# Reading a Helical, Charged and Aromatic Surface: A Minibinder on a WXG100 Protein

The target is a WXG100 family type VII secretion target from *Streptomyces*, a family of small helical proteins. The site poses a mixed chemical problem. Tyrosine and tryptophan rings offer broad nonpolar surface, but arginines and acids stand among them, and a proline-rich loop borders the patch. A binder must cover the rings, pair the charges and fit the loop at the same time. The structures and the outcomes here are all computed; nothing was measured in a laboratory.

Target sequence: MADTIEELIGMRRATDQAHVRVTELREELGPPATEPWSEAQTTTYETAWRAWRDLERDLQEAITQYARNEGLDRNDIEQAMRNAR

Starting design, a 93-residue minibinder: GKKKIKIGKRKIKVKVTVTITIENGKPVSKAEVEVEDSNPDVPLTKLMRESIQFAIEILENRLIKAIRKLGLKKATAEAEIELEEEYEEEVEE

This is the structural model for those sequences.
């Protein structure tokens, strides 16, 4: 569980990196109607997508819990995270 | 002045139906999405939106493979997704 804004920023960074990988893989694959994905390509994409999903879920839950623990508005925390980048 | 913050849970159940039809030698994809949302007045989260899109893409891949393998002109598949996310909610005491 994240106890500081810096921990939340670190979690967001990891989540963003995972999302970039998902996006890059999807762009390499192209539309499946044009060229179906190989089994290996599909597995790689699904694995990356699930990794991002889990990080995104964990990040959002951490932000919510931090807001609760500090008695702060979630929007204010998200703004602080954006400003600190 | 203190506000009480409760952690609520937003739940959606999504049915995705994808149909691919071969028209003039080209695949045409149509996706239909039905959403049951416990909090429909709030926009879907990034996780919810991208999960729906992911499901559509996986179904499209499976369908085009089946169409090519079996020589079909039309194929349809469905998936159901359940998603649950925490959100904060102010509670007046």
């Amino acid at each position: 569980m994240a106890d500081t804004i810096e921990e939340l920023i670190g979690m967001r960074r990891a989540t963003d990196q995972a999302h970039v990988r998902v996006t890059e893989l999807r762009e390499e694959l192209g539309p499946p109607a044009t060229e179906p994905w190989s089994e290996a390509q599909t597995t790689t994409y699904e694995t990356a997508w699930r990794a991002w999903r889990d990080l995104e879920r964990d990040l959002q839950e951490a932000i919510t819990q931090y807001a609760r623990n500090e008695g702060l508005d979630r929007n204010d925390i998200e703004q602080a995270m954006r400003n600190a980048r | 002045g203190k506000k009480k913050i409760k952690i609520g849970k937003r739940k959606i159940k999504v049915k995705v139906t994808v149909t691919i039809t071969i028209e003039n030698g080209k695949p045409v994809s149509k996706a239909e999405v039905e959403v049951e949302d416990s909090n429909p007045d709030v926009p879907l989260t990034k996780l919810m939106r991208e999960s729906i899109q992911f499901a559509i893409e996986i179904l499209e891949n499976r369908l085009i493979k089946a169409i090519r393998k079996l020589g079909l002109k039309k194929a349809t598949a469905e998936a159901e997704i359940e998603l649950e996310e925490e959100y904060e909610e102010e509670v007046e005491e």

In the starting model, one binder helix does most of the work. Its Lys46, Leu47 and Glu50 lie near the target's Trp52, and Phe54 sits against the target's Tyr45, Glu46 and Trp49. Binder Glu57 pairs with the target's Arg26. Further along, Asn61, Ile64, Lys65 and Arg68 meet the loop from Pro32 to Trp37. The binder's strands add smaller contacts, including Glu88 beside the target's Arg74. Each mutant below is compared with the best design so far.

## 1. Helix position 68

The edit is p.Arg68Gln, and computed binding stays about level, so the starting design remains the best so far. Binder Arg68 hydrogen-bonds to the backbone of the target's Thr34 and rests on its Pro36. Gln68 keeps only the Pro36 contact, while the binder's Glu60 gains one with the target's Pro32. Glutamine is still long and polar, which may be why so little changes.

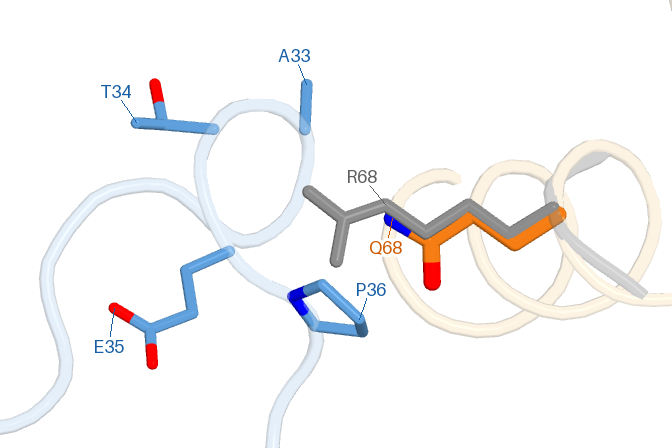
Binder edit p.Arg68Gln, with the old side chain in gray, the new one in orange and the target's Ala33, Thr34, Glu35 and Pro36 in blue. In every panel, a dashed line is a polar contact in that particular model; the text goes by what most predictions agree on, which may be fewer bonds.

## 2. Positions 27, 50, 57 and 68

This mutant carries p.Pro27Glu + p.Glu50Trp + p.Glu57Gln + p.Arg68Asp, and it scores far below the best design so far, which stands. The model no longer places the binder reliably, so new contacts cannot be read. Before the edits, Pro27 touched the target's Ala33, Glu50 hydrogen-bonded to His19, Glu57 formed a salt bridge with Arg26, and Arg68 held the loop. Losing charge pairing with Arg26 probably hurts, but the four edits cannot be separated.

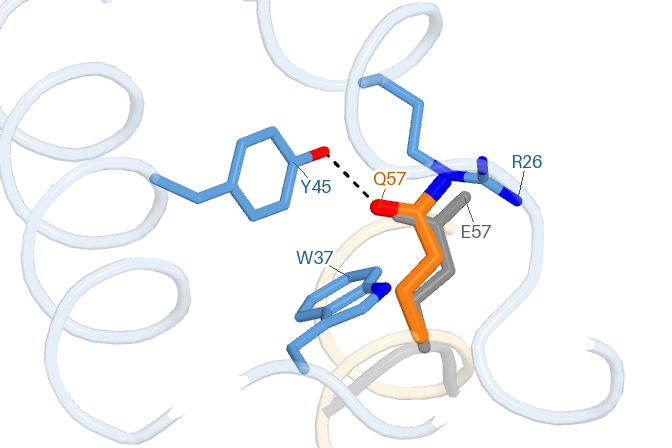
Binder edit p.Glu57Gln, shown with the target's Arg26, Trp37 and Tyr45.

## 3. Positions 54, 64 and 86

With p.Phe54Leu + p.Ile64Tyr + p.Glu86Asp, the modelled interaction gets much weaker, and the best design so far is kept. Again the predicted placement is too uncertain to interpret. In the parent, Phe54 covers the target's Tyr45, Glu46 and Trp49, Ile64 nestles against Pro32, Ala33 and Pro36, and strand residue Glu86 only grazes Glu61 and Thr64. Tyrosine is bulkier than isoleucine and may crowd the loop, though the mutant does not isolate that effect.

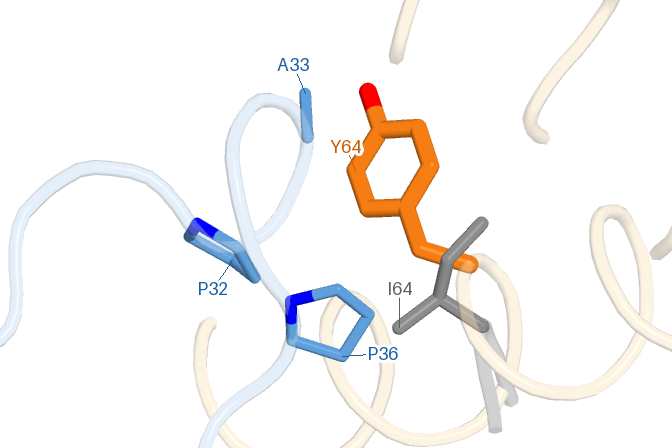
Binder edit p.Ile64Tyr, shown with the target's Pro32, Ala33 and Pro36.

## 4. Positions 51, 60, 65 and 86

The mutant p.Ser51Pro + p.Glu60Arg + p.Lys65Val + p.Glu86Ala is far inferior by the score, and none of it is carried forward. The whole binder shifts on the target. Val65 still touches the target's Pro36 but loses Lys65's hydrogen bond to the backbone of Trp37; Arg60 has no steady partner. Pro51 and Ala86 make backbone hydrogen bonds to the target, and Phe54 reaches Val22 and Trp52, yet these gains do not compensate. Proline fits poorly inside a helix, which may contribute to the shift.

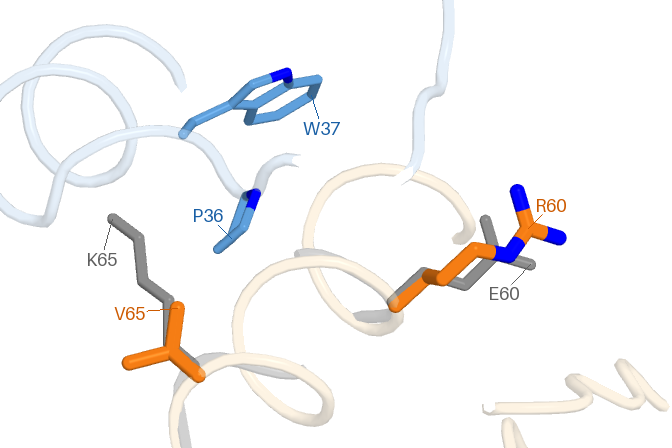
Binder edits p.Lys65Val and p.Glu60Arg, with the old binder laid onto the new pose and the target's Pro36 and Trp37 drawn.

## 5. Positions 7, 50 and 57

Here the edits are p.Ile7Val + p.Glu50Asn + p.Glu57Gln; computed binding goes down, and the best design so far is unchanged. Gln57 keeps its packing on the target's Arg26 and its hydrogen bond to Tyr45 but cannot keep the salt bridge. Asn50 retains Trp52 and loses His19. Val7, on a strand, makes less contact with Arg68 than Ile7 did and loses Thr64. The binder's Glu86 gains a salt bridge with Arg68. The missing negative charge opposite Arg26 is a likely cost, shared with the other edits.

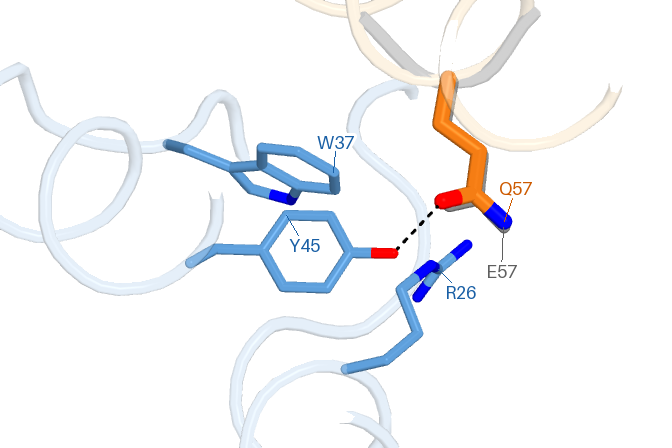
Binder edit p.Glu57Gln, shown with the target's Arg26, Trp37 and Tyr45.

## 6. Positions 30, 58, 83 and 86

The combination p.Lys30Thr + p.Ile58Met + p.Leu83Glu + p.Glu86Asn scores above its parent and becomes the best design so far, so all four edits are carried forward. Strand residue Leu83 had no steady contact; Glu83 forms a salt bridge with the target's Arg57. Met58 packs on Thr42 where Ile58 met Glu46, and Asn86 settles on Thr64. Position 30 touches nothing before or after, and Glu57 loses its hydrogen bond to Tyr45. The new pairing of opposite charges at Arg57 plausibly helps, but credit belongs to the set.

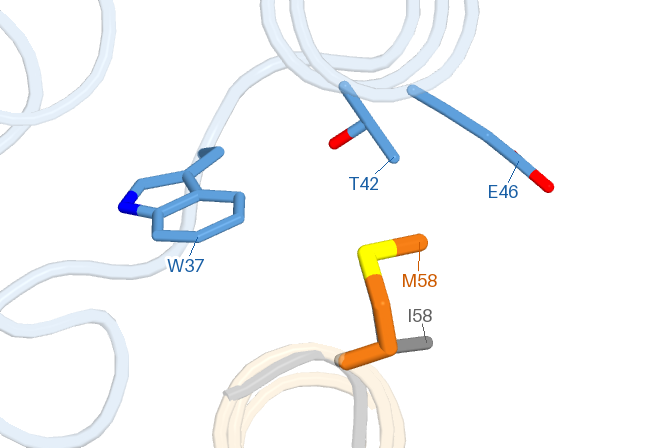
Binder edit p.Ile58Met, shown with the target's Trp37, Thr42 and Glu46.

## 7. Helix position 48

A single edit, p.Met48Asp, makes the modelled interaction stronger; Asp48 joins the best design so far. Neither Met48 nor Asp48 steadily touches the target. The changes appear elsewhere on the binder: Glu50 gains a salt bridge with the target's Arg26, Glu57 reaches Trp37, and Ile20 meets Ala33, while Arg68 gives up its hydrogen bond to the backbone of Thr34. The benefit is therefore probably indirect, and the contacts do not show how it arises.

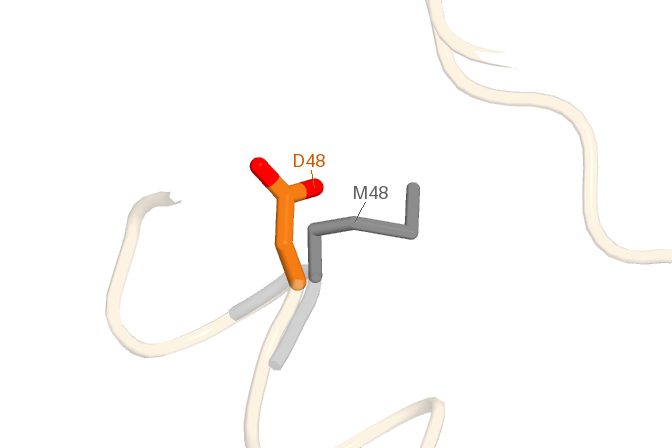
Binder edit p.Met48Asp, with no target residue close enough to be drawn.

## 8. Positions 41, 45 and 78

For p.Asp41Glu + p.Thr45Ser + p.Glu78Thr, the score is practically unchanged, and the best design so far keeps its place. The first two positions are in a loop and the third is on a strand; none has a steady target contact before or after. Two of the edits are also conservative, acid for acid and hydroxyl for hydroxyl, so a flat result is unsurprising.

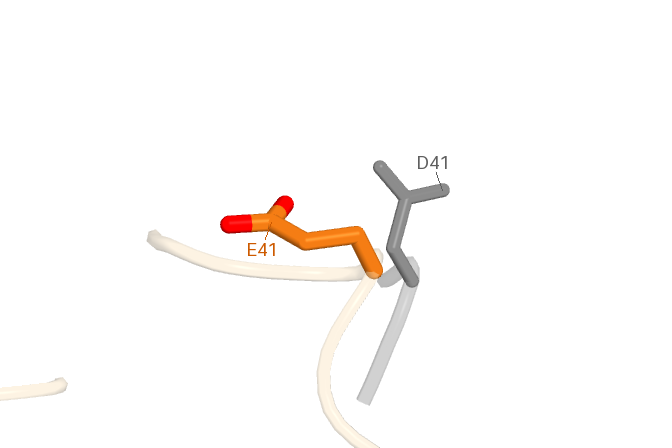
Binder edit p.Asp41Glu, with no target residue close enough to be drawn.

## 9. Positions 42, 70 and 78

The mutant p.Val42Leu + p.Leu70Lys + p.Glu78Thr is superior by the score, and its three edits enter the best design so far. Position 42 is in a loop, 70 on the helix and 78 on a strand, and all three remain clear of the target. The contacts do not explain the gain. It may come from the binder itself, but which edit matters is not resolved.

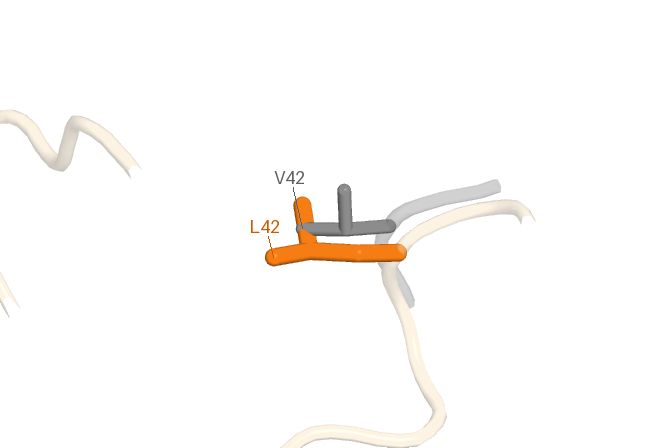
Binder edit p.Val42Leu, with no target residue close enough to be drawn.

## 10. Strand position 86

Changing only this residue, p.Asn86Thr, leaves computed binding about where it was, and Asn86 is retained. Asn86 packs on the target's Thr64; Thr86 makes only slight contact there. Both side chains are small and uncharged, which fits a position where the exchange costs little.

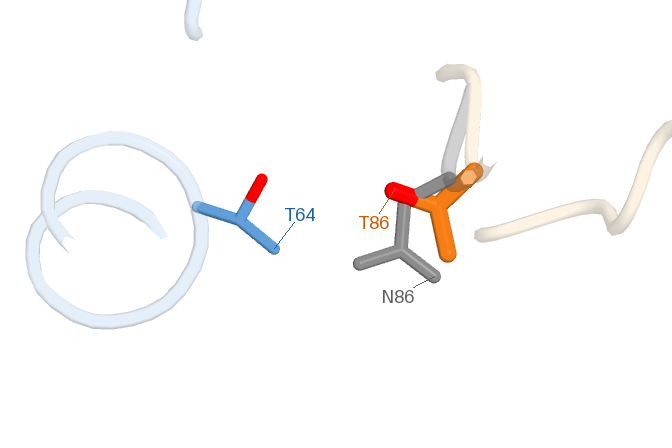
Binder edit p.Asn86Thr, shown with the target's Thr64.

## 11. Positions 20, 57 and 64

With p.Ile20Leu + p.Glu57Ile + p.Ile64Glu, the mutant scores below the best design so far, which is kept. Ile57 still packs on the target's Arg26, Trp37 and Tyr45, and adds Pro32, but Glu57's salt bridge with Arg26 and hydrogen bond to Tyr45 vanish. Leu20 stays on Ala33, and Glu64 stays on Ala33 and Pro36. Surface contact without the charge is probably a poor trade at position 57, although the other edits may share the loss.

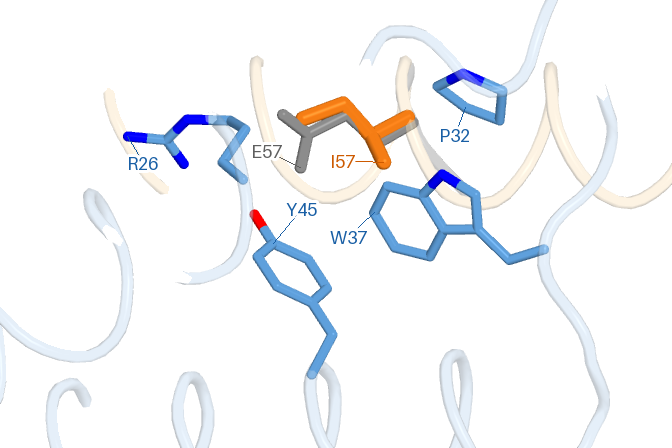
Binder edit p.Glu57Ile, shown with the target's Arg26, Pro32, Trp37 and Tyr45.

## 12. Positions 27, 50 and 83

The edits p.Pro27Thr + p.Glu50Asp + p.Glu83Pro weaken the modelled interaction, and the best design so far stands. Asp50 packs on the target's Trp52 but loses His19 and the salt bridge with Arg26. Pro83 cannot replace Glu83's salt bridge with Arg57. Thr27 grazes Ala33 much as Pro27 did, while Lys46 loses both His19 and Trp52. Aspartate carries the same charge as glutamate on a shorter side chain, so reach may be the problem at position 50.

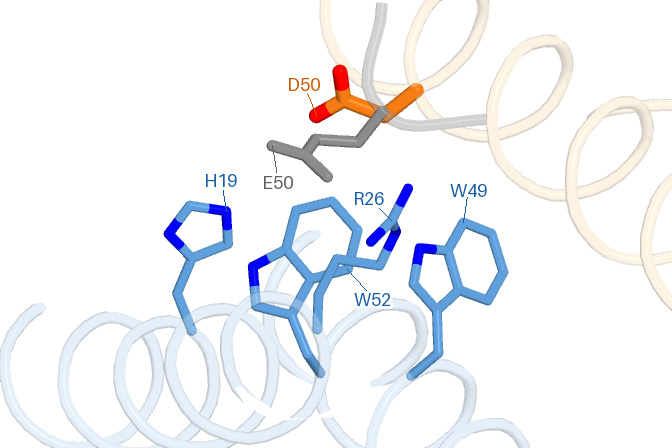
Binder edit p.Glu50Asp, shown with the target's His19, Arg26, Trp49 and Trp52.

## 13. Helix position 54

On its own, p.Phe54Leu is inferior by the score, and Phe54 remains in the best design so far. Leu54 still touches the target's Tyr45 and Trp49 but no longer Glu46. Nearby, the binder's Glu50 loses its salt bridge with Arg26, and Glu57 loses its contacts with Tyr45. Leucine lacks an aromatic ring to set against the target's rings, a probable reason for the drop.

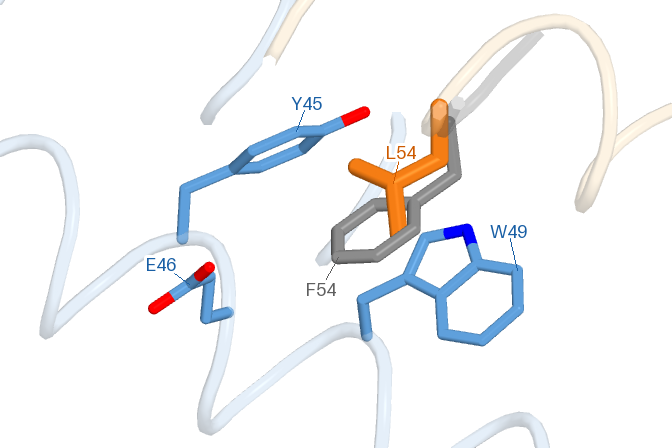
Binder edit p.Phe54Leu, shown with the target's Tyr45, Glu46 and Trp49.

## 14. Positions 29, 50, 60 and 88

Combining p.Ser29Gly + p.Glu50Asp + p.Glu60Asp + p.Glu88Arg sends computed binding down, so the parent is retained. Asp50 again keeps only the target's Trp52. Asp60 slackens its hold on the loop, and Gly29 loses a faint touch on Ala33. Glu88 sits uncomfortably near the target's Asp73, yet it also hydrogen-bonds to the backbone of Arg74; Arg88 has no steady contact at all. Removing the like charge may not repay that loss, though the bundle leaves the balance unsettled.

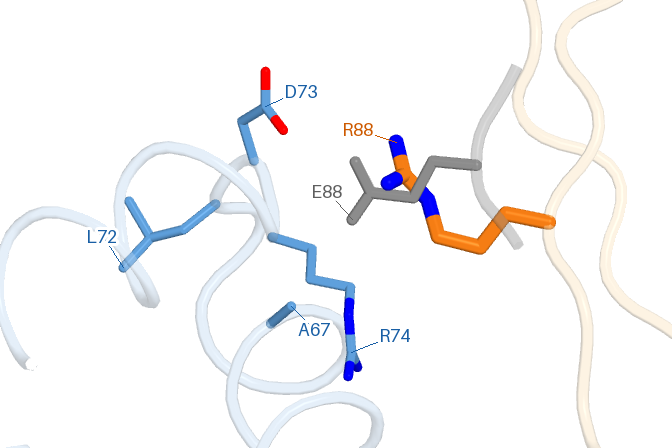
Binder edit p.Glu88Arg, shown with the target's Ala67, Leu72, Asp73 and Arg74.

## 15. Positions 20, 46 and 68

The mutant p.Ile20Val + p.Lys46Leu + p.Arg68Gln scores level with the best design so far, which does not change. Leu46 packs on the target's His19 and Trp52 just as Lys46 does. Val20 loses Ala33, but the binder's Pro27 picks it up. Gln68 gives up Arg68's salt bridge with Glu35 and most of its contact with Pro36. At position 46, nonpolar contact with the ring may matter more than the lysine's charge.

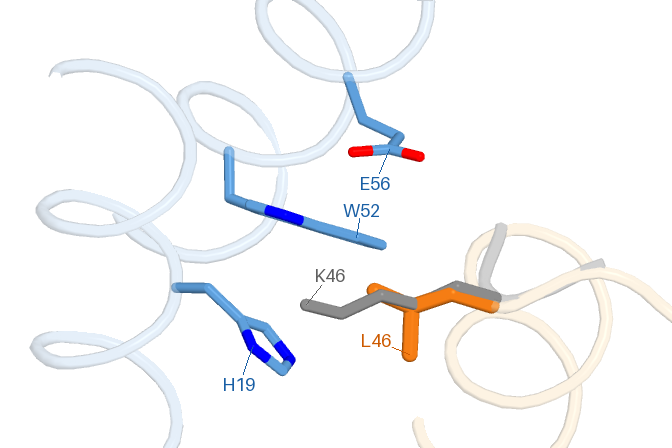
Binder edit p.Lys46Leu, shown with the target's His19, Trp52 and Glu56.

## 16. Positions 54, 57 and 60

For p.Phe54Ile + p.Glu57Leu + p.Glu60Arg, the score falls far below the best design so far, and all three edits are left out. Ile54 keeps the target's Tyr45 and Trp49 but not Glu46. Leu57 packs on Arg26 and Tyr45 without the salt bridge or hydrogen bond, and Arg60 keeps Pro32 but loses Ala33. Lys65 also loses its hydrogen bond to the backbone of Trp37. Giving up an aromatic ring and a paired charge together may account for much of the drop.

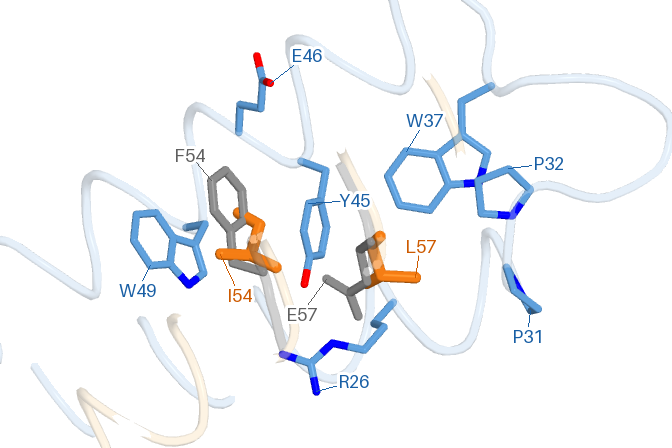
Binder edits p.Glu57Leu and p.Phe54Ile, shown with the target's Arg26, Pro31, Pro32, Trp37, Tyr45, Glu46 and Trp49.

## The overall best

The overall best is the mutant adopted at position set 42, 70 and 78, which also carries the edits accepted at 30, 48, 58, 83 and 86. It is predicted to bind far better than the starting design, in a confidently modelled pose.

Final design: GKKKIKIGKRKIKVKVTVTITIENGKPVSTAEVEVEDSNPDLPLTKLDRESIQFAIEMLENRLIKAIRKKGLKKATATAEIEEEENYEEEVEE

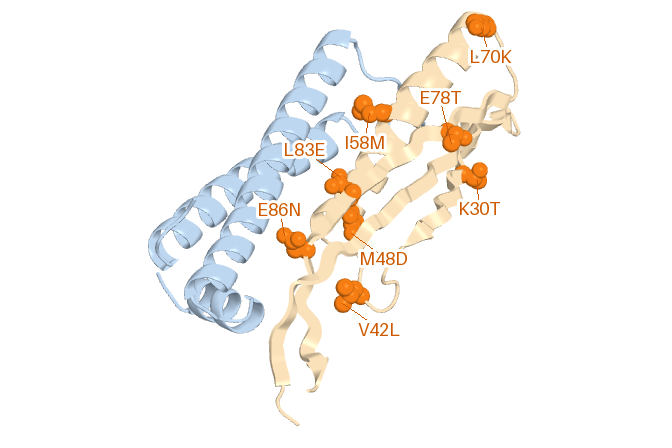
The whole final complex, with the target in pale blue, the binder in pale orange and the side chains that differ from the start as orange spheres.

## What this target wants from a binder

The predictions favor a helix that matches the site's chemistry residue by residue. At position 54 they favor phenylalanine against the target's Tyr45 and Trp49; leucine alone is worse, and isoleucine appears only in a much weaker combination. At position 57 they favor glutamate, which pairs with Arg26 and hydrogen-bonds to Tyr45. Glutamine, isoleucine and leucine all lose the salt bridge where the pose is readable, and every mutant carrying them scores lower, always alongside other edits.

Position 50 also seems to need glutamate's length and charge to reach His19 and Arg26, with the same caution about combined edits. Near the loop, Ile64 and Lys65 are best kept, since every mutant changing either does worse, though never in isolation. Position 68 is more forgiving: glutamine serves about as well as arginine.

On the strands, an acid at position 83 can pair with Arg57, and a small uncharged residue suits position 86. Glu88 is a compromise, anchored at Arg74 but close to Asp73. Away from the interface, Asp48 shows that an edit without direct contact can still improve the prediction. What to avoid is clearest on the helix: trading the ring at 54 for an aliphatic side chain, or giving up the negative charge that faces Arg26.